# Minibinder changes against serine acetyltransferase

The target was serine acetyltransferase from *Bradyrhizobium cytisi*.

Target sequence: MSTARTIVDADIARWQKVGETDKHGLGAAFFALTKKEEFRSVLYYRMPACRAFAWLMGRGAPALYLNTPNIGPGLYLQHGFATVVTAKSIGRNCLINQQVTIGYRGFDKAPHIGDNVSIRAGAKILGDVTIGDNSVIGAGAVVIRSVPPDCVVVGNPAVIVRRNGVKCREAL

Starting binder sequence: MPDFFDYLAGLSPEELKKVYQFFQFRMFLIFKFMPDAFGGRPNAGYTAEEVRARIKELFGEDVDEEILEDLLEEYEQ

Backbone model:
Amino acid sequence: MSTARTIVDADIARWQKVGETDKHGLGAAFFALTKKEEFRSVLYYRMPACRAFAWLMGRGAPALYLNTPNIGPGLYLQHGFATVVTAKSIGRNCLINQQVTIGYRGFDKAPHIGDNVSIRAGAKILGDVTIGDNSVIGAGAVVIRSVPPDCVVVGNPAVIVRRNGVKCREAL
Amino acid sequence: MPDFFDYLAGLSPEELKKVYQFFQFRMFLIFKFMPDAFGGRPNAGYTAEEVRARIKELFGEDVDEEILEDLLEEYEQ
Repeated sequence: MSTARTIVDADIARWQKVGETDKHGLGAAFFALTKKEEFRSVLYYRMPACRAFAWLMGRGAPALYLNTPNIGPGLYLQHGFATVVTAKSIGRNCLINQQVTIGYRGFDKAPHIGDNVSIRAGAKILGDVTIGDNSVIGAGAVVIRSVPPDCVVVGNPAVIVRRNGVKCREAL
Repeated sequence: MPDFFDYLAGLSPEELKKVYQFFQFRMFLIFKFMPDAFGGRPNAGYTAEEVRARIKELFGEDVDEEILEDLLEEYEQ
């Protein structure tokens, strides 16, 4: 099985599961292609040759920029408009909402995003920071320091309000 | 980097047939019933049922109903 098949099928499965459709396999892919402009953006990111058929398959999401060279399988973009995703890397099964900025803070200083990270609407993650696995970046949070795994951070500047499922309030 | 043709090369003949039908039906919708699918413009006054009947007439009994239904829901929007 090709590497393209493996990655794209994982995206399809994630979009089927999160999108709550009872369709499977290529049926789930066709449903997402037809109904979800953000899925079309992921597909065009994964398989740029498909952009030649965008006039037929439809446009991707408006003002959604996937400028990261290595995004792991299972990327889900819920309401992904006005979103810039410029990281060094992003792990598998991440969720990114609308109006999110992941980007540089200075020359060549961009984030590393772990696995299973949820980035809520309006969050900003800037600079050479690492977002640990399973962490949640709360809506509107401004993250300029690294976040440990299994944390929920909120606010500007962001602070940890949950670590390993336990409420807290800790500076980054 | 994964490529579209690498993805297609990994599909079974049955899966390829479904991909082919998806593109055929979408092509048909664009050129016959929605001159500008990217603009979201209204159809030419045909109902979804009339479109369905025409597709089945042209493409026969091998029409994948699941693919057709998804595309017709988009057509109605």

All structures and binding outcomes here were computed predictions, and none was measured experimentally.

## P2F/Y7F

P2F/Y7F scored far below the starting design, which was the first baseline, and could not be placed reliably on the target. Binder Pro2 had made no lasting contact, whereas Tyr7 had packed against target Arg5, Val8 and Met47 and hydrogen-bonded to Asp9. Phenylalanine lacks the hydroxyl for such a bond, a plausible cost, although the new ring at position 2 may also have interfered.

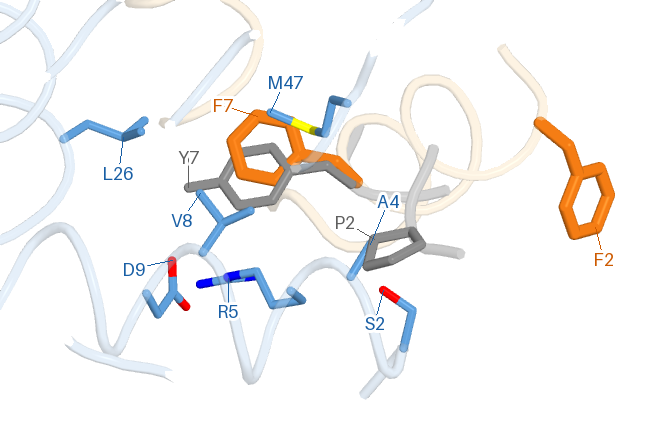
Y7F and P2F laid onto the baseline pose near target Arg5, Val8, Asp9 and Met47, with old side chains gray, new ones orange and target residues blue. Here and below, any dashes link polar atoms that lie close in one sampled model; the description keeps to bonds found in a majority of the models.

## M1V/M27G

M1V/M27G scored about level with the baseline and was not kept. Binder Met27 had rested on target Trp55 and Leu56, while glycine only grazed Leu56. Val1 brushed target Arg46, where Met1 had no regular partner. Binder Val19 also gained packing on target Leu26, and binder Phe38 lost its contact with Trp55. The Met27 side chain appeared dispensable, unless the gains masked its loss.

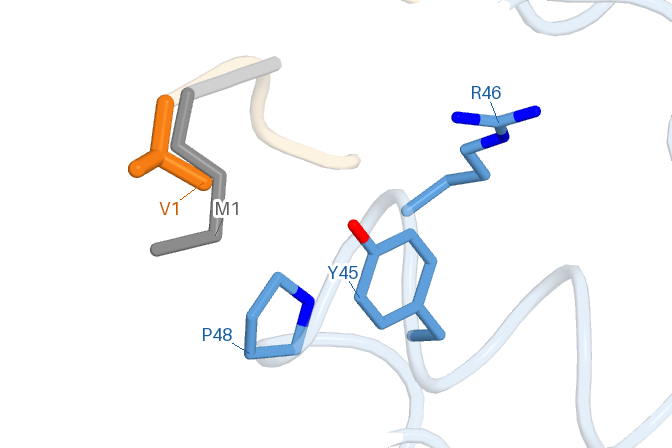
M1V beside target Tyr45, Arg46 and Pro48.

## G10H/F38H

G10H/F38H was predicted to weaken binding greatly, and its pose was uncertain. Binder Gly10 had made a backbone hydrogen bond to target Arg5, and Phe38 had packed on target Trp55 and Gly58. A side chain at position 10 may have crowded that close backbone approach, or the more polar histidine may have been a poor partner for Trp55.

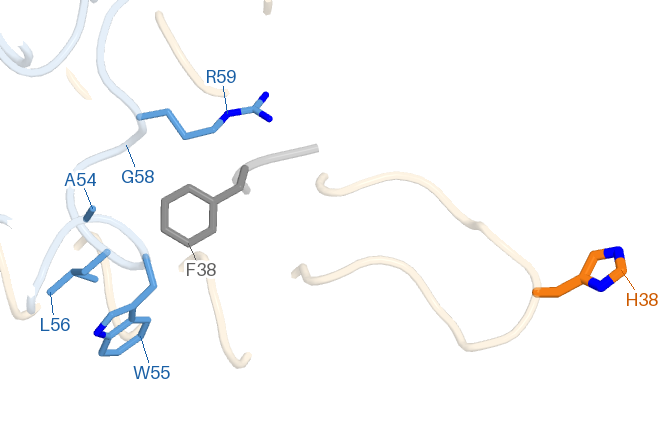
F38H overlaid on the baseline pose near target Trp55, Leu56 and Gly58.

## D6Q/E73S

D6Q/E73S was computed to be unfavorable, with no dependable binding pose. Binder Asp6 had only skimmed target Ser2, but Glu73 had formed a salt bridge with target Lys35. Serine is short and uncharged, so loss of that pairing was the more obvious explanation, though the changes were not tested separately.

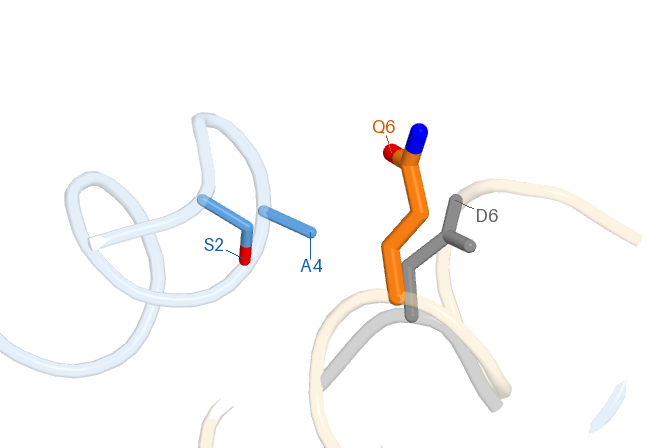
D6Q near target Ser2 and Ala4.

## D3V/M27D

D3V/M27D scored far below the baseline and yielded no trustworthy pose. Binder Asp3 had lain at the fringe of target Ala4, Met47 and Ala49. Because glycine had been tolerated at binder position 27, lost methionine packing seemed an insufficient explanation. A carboxylate against hydrophobic target Trp55 and Leu56 was a likelier problem, though Val3 may have contributed.

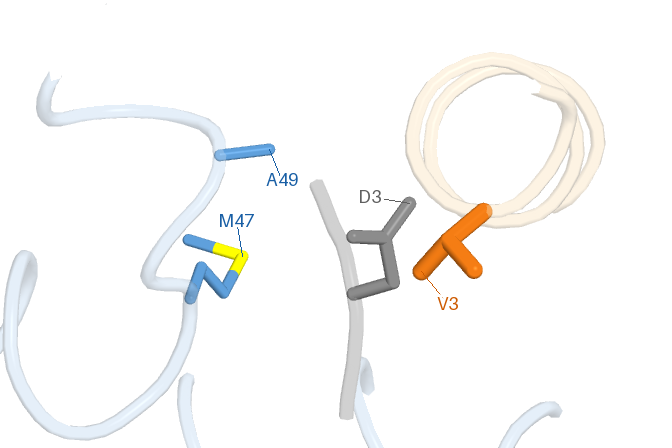
D3V superimposed on the baseline pose beside target Met47 and Ala49.

## F4L/F31I

F4L/F31I left predicted binding essentially unchanged and was not carried forward. Binder Phe4 had packed on target Met47, Cys50 and Phe53; leucine kept Met47 and Cys50 and touched Ala49 in place of Phe53. Binder Ile31 lost the contact that Phe31 had made with target Trp55. Neither aromatic ring seemed essential.

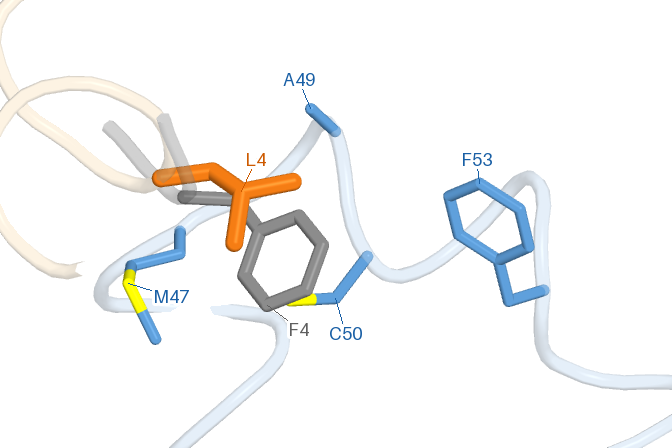
F4L among target Met47, Ala49, Cys50 and Phe53.

## F38V/E74H

F38V/E74H was predicted to impair binding, and the binder's placement became unreliable. Valine offers less reach than binder Phe38 had used to meet target Trp55 and Gly58. Binder Glu74 had packed on target Thr34, and histidine removed a negative charge near target Lys35. Either change could have been responsible.

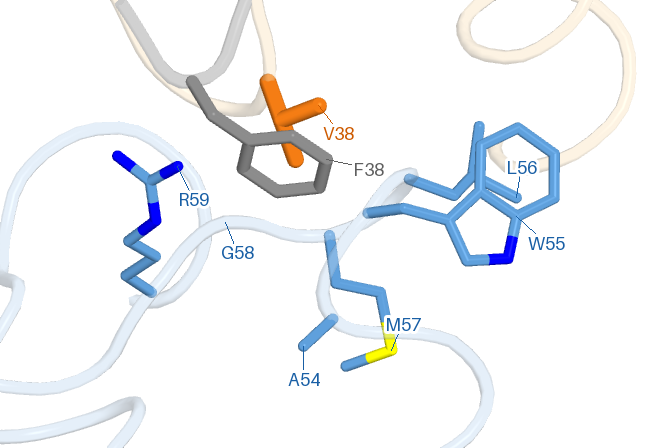
F38V near target Trp55, Gly58 and Arg59.

## P2L/F4V

P2L/F4V was predicted to strengthen binding and became the baseline. Where binder Pro2 had no stable contact, Leu2 packed on target Ala4, Ile7 and Arg46 and formed a backbone-to-backbone hydrogen bond with Arg46. Binder Val4 retained target Met47 and Cys50 but gave up Phe53. Leucine's reach and its freer backbone probably helped anchor the binder's N-terminus, although the smaller Val4 may have shared in the gain.

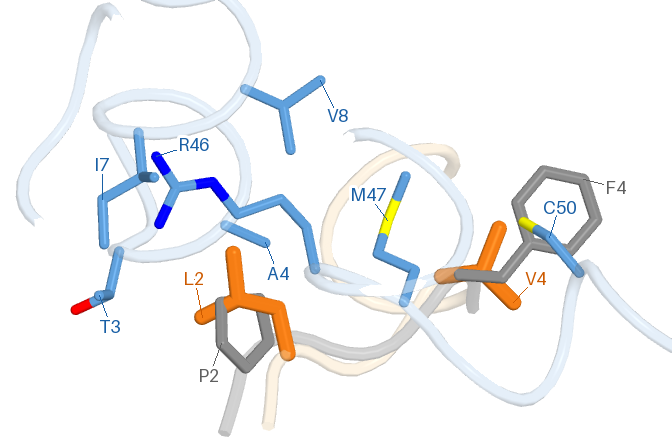
P2L and F4V with target Ala4, Ile7, Arg46, Met47 and Cys50.

## F23A/R26E

F23A/R26E was computed to be strongly unfavorable against the new baseline and gave no credible pose. Binder Phe23 had packed on target Leu56 and Met57, while binder Arg26 had lain against Leu56 and hydrogen-bonded to its backbone. Alanine removed most of the hydrophobic surface, and glutamate cannot donate a hydrogen bond to a backbone carbonyl. Together they probably undid the grip on this patch.

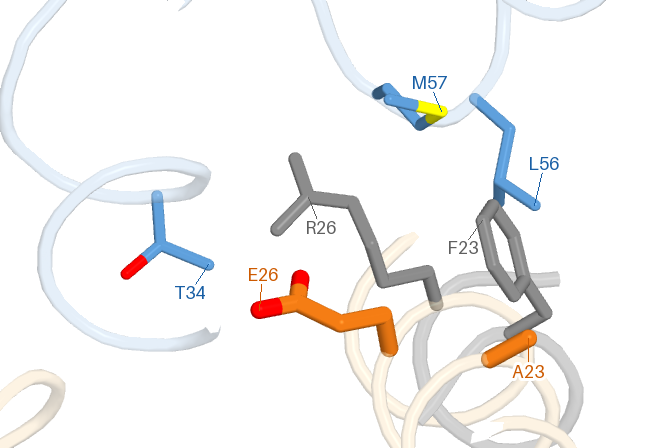
R26E and F23A near target Thr34, Leu56 and Met57.

## V4F/D6Y

V4F/D6Y scored far below the baseline, with the pose left in doubt. Binder Val4 had sat on target Met47 and Cys50, and Asp6 had only brushed target Ser2 and Ala4. Phenylalanine had fitted at position 4 in the starting design, so it was not inherently unsuitable. It may have fitted poorly alongside Leu2, or the bulky Tyr6 may have been the obstacle.

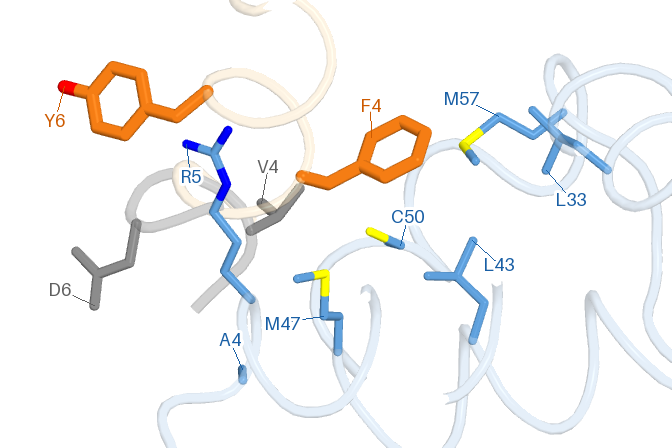
V4F and D6Y with target Ala4, Arg5, Met47 and Cys50.

## V4A/E66Q

V4A/E66Q was predicted to impair binding severely, and no reliable complex emerged. Phenylalanine, leucine and valine at binder position 4 had all reached target Met47 and Cys50, and alanine may have been too small. Binder Glu66 had packed against target Lys23, and glutamine kept its shape while removing the complementary charge. The two effects could not be separated.

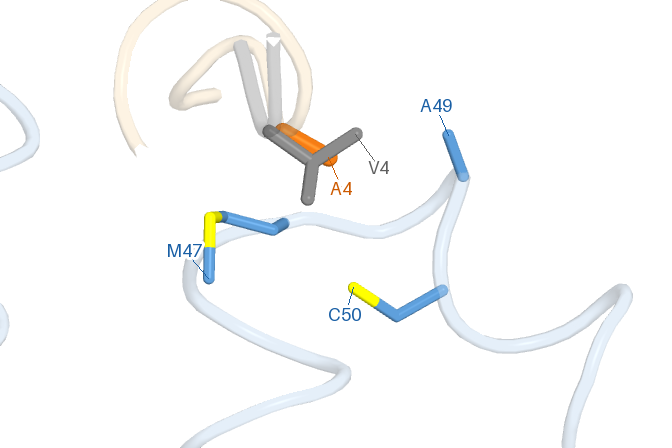
V4A beside target Met47, Ala49 and Cys50.

## Y7M/V19F

Y7M/V19F was computed to be highly unfavorable and lacked a well-defined pose. In this baseline, binder Tyr7 had packed on target Ala4, Arg5 and Val8 and hydrogen-bonded to Asp9. Methionine, like phenylalanine earlier, removed the hydroxyl, again suggesting that this bond mattered. However, replacing binder Val19 with a large ring could also have crowded its partner, target Phe30.

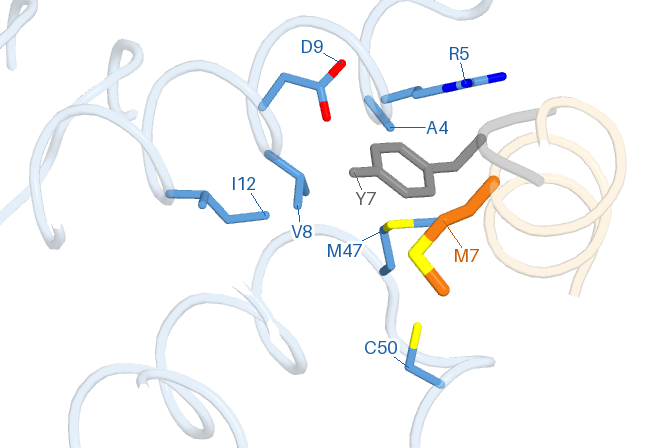
Y7M near target Ala4, Arg5, Val8 and Asp9.

## R26F/I67M

R26F/I67M scored below the baseline. Binder Phe26 packed on target Leu56 and Met57 but lost arginine's hydrogen bond to the Leu56 backbone. Binder Met67 sat on target Phe30, as Ile67 had. Elsewhere, binder Asp70 gained a backbone hydrogen bond to target Lys35, Leu71 met Thr34, and Glu74 packed on Lys35. These additions did not rescue the candidate, which suggested that the Arg26 hydrogen bond was worth more than extra packing.

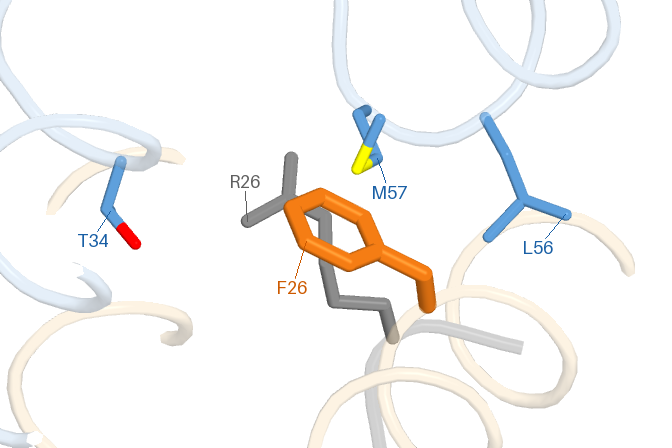
R26F with target Thr34, Leu56 and Met57.

## L2K/F22A

L2K/F22A was predicted to weaken binding sharply, and the binder found no convincing position. Lysine put a positive charge where binder Leu2 had nestled against target Ala4, Ile7 and the likewise positive Arg46. Alanine removed the binder Phe22 ring from target Phe30 and Leu33. Both changes plausibly damaged hydrophobic anchors, in separate parts of the interface.

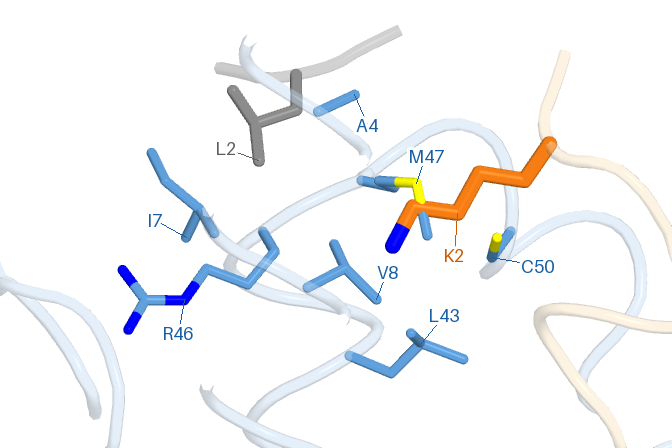
L2K laid onto the baseline pose among target Ala4, Ile7 and Arg46.

## D6E/F22S

D6E/F22S also scored far below the baseline, without a dependable pose. Glutamate preserved the charge of binder Asp6, which had little contact with the target. Serine was the more drastic change, leaving a small polar group where binder Phe22 had covered target Phe30 and Leu33. This pointed to a need for a large side chain at position 22, though no candidate isolated it.

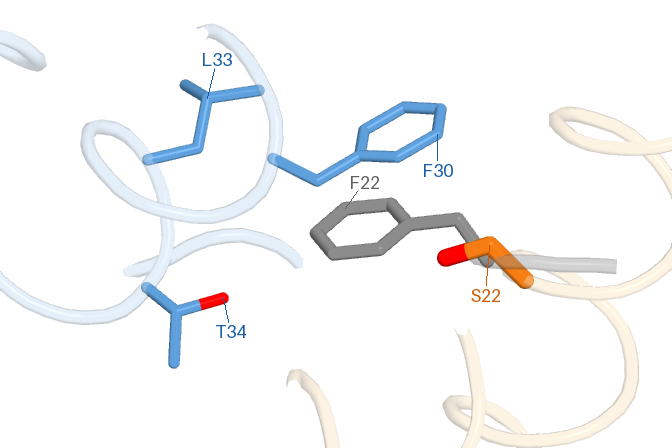
F22S overlaid on the baseline pose near target Phe30, Leu33 and Thr34.

## M1Q/D70L

M1Q/D70L was predicted to improve binding and replaced the baseline, retaining Leu2 and Val4. Binder Gln1 packed on target Pro48, as Met1 had in the preceding baseline. Binder Leu70 traded aspartate's salt bridge with target Lys23 for packing on target Phe30, Phe31 and Thr34, and binder Glu66 lost its contact with Lys23. Covering the aromatic patch probably outweighed the lost charge pair, although a contribution from Gln1 could not be excluded.

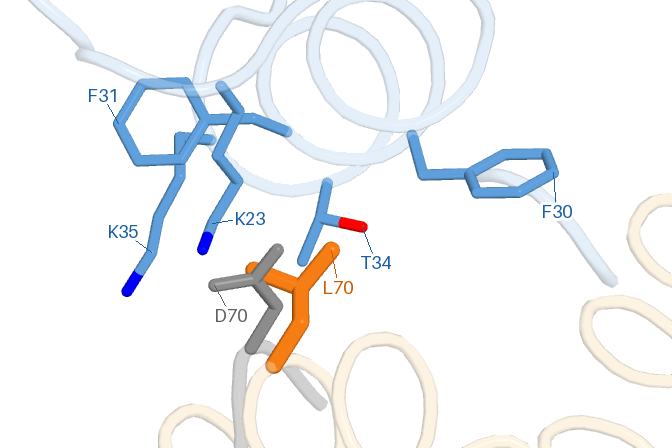
D70L with target Lys23, Phe30, Phe31 and Thr34.

## L11S/E74A

L11S/E74A was computed to be unfavorable. Binder Ser11 hydrogen-bonded to target Arg5, replacing the packing of Leu11. Binder Glu74 had packed on target Thr34 and Lys35 and formed a salt bridge with Lys35, whereas alanine made only glancing contact. Binder Arg26 also lost its packing on target Leu56. The new hydrogen bond apparently did not repay these losses.

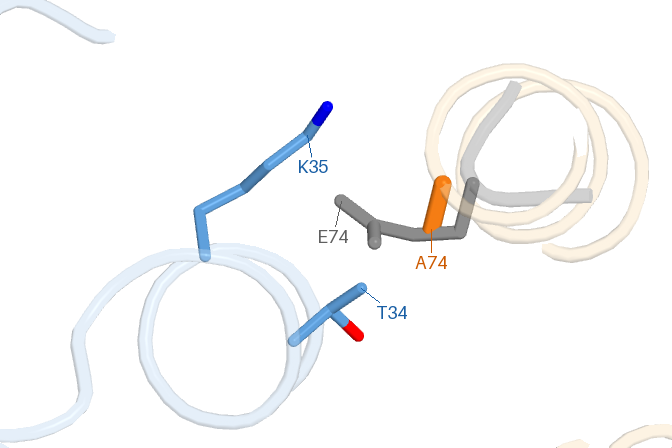
E74A beside target Thr34 and Lys35.

## F22Y/I30K

F22Y/I30K scored above the baseline and was kept. Binder Tyr22 preserved the ring's packing on target Phe30 and Leu33 and added a hydrogen bond to Thr34. Binder Lys30 lay against target Trp55, whereas Ile30 had touched Leu56, and binder Glu66 regained contact with target Lys23. A hydroxyl suits the polar edge of a hydrophobic patch, and lysine's long chain can lie along a tryptophan ring, so either change may have helped.

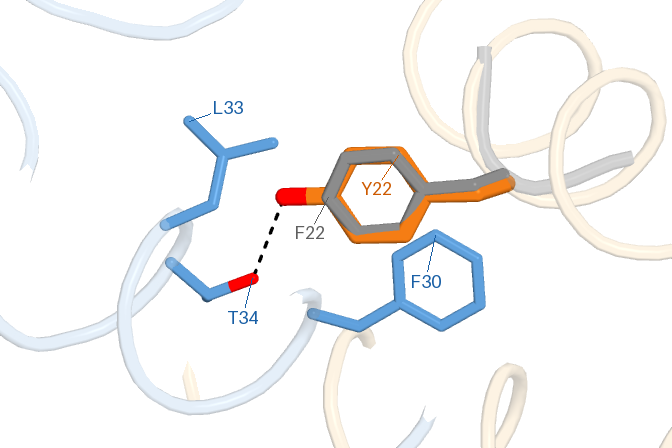
F22Y with target Phe30, Leu33 and Thr34.

## The final design and the target's preferences

The best design carried M1Q/P2L/F4V/F22Y/I30K/D70L. It scored far above the starting design, and its interface was predicted with confidence.

Final binder sequence: QLDVFDYLAGLSPEELKKVYQYFQFRMFLKFKFMPDAFGGRPNAGYTAEEVRARIKELFGEDVDEEILELLLEEYEQ

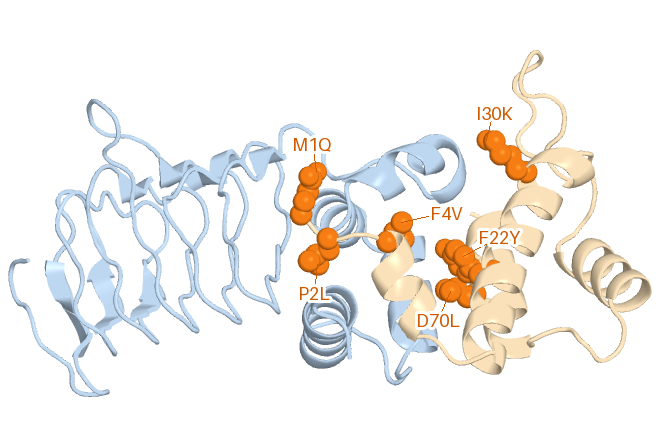
The whole final complex, with the target pale blue, the binder pale orange and side chains that differ from the start shown as orange spheres.

Because changes came in pairs, the preferences at single positions were inferences. At the binder's N-terminal end, the predictions favored leucine at position 2 against target Ala4, Ile7 and Arg46, and a hydrophobic side chain larger than alanine at 4 against Met47 and Cys50. They also favored keeping binder Tyr7, hydrogen-bonded to target Asp9, and Gly10, close to Arg5.

On target Phe30 and its neighbors, the predictions favored an aromatic ring at binder position 22, with tyrosine also reaching Thr34, and leucine at 70. Target Leu56 and Met57 were best served by binder Phe23 and the hydrogen-bond donor Arg26. Contacts with target Trp55 were more forgiving at binder positions 27, 30 and 31. At the edges, glutamates at binder positions 66, 73 and 74 complemented target Lys23 and Lys35.

The predictions argued against shrinking binder positions 22 and 23, removing the hydrogen-bonding groups at 7 and 26, placing lysine at 2 or aspartate at 27, and neutralizing the glutamates facing the target's lysines. Overall, they favored covering the target's hydrophobic patches while keeping the polar contacts around them.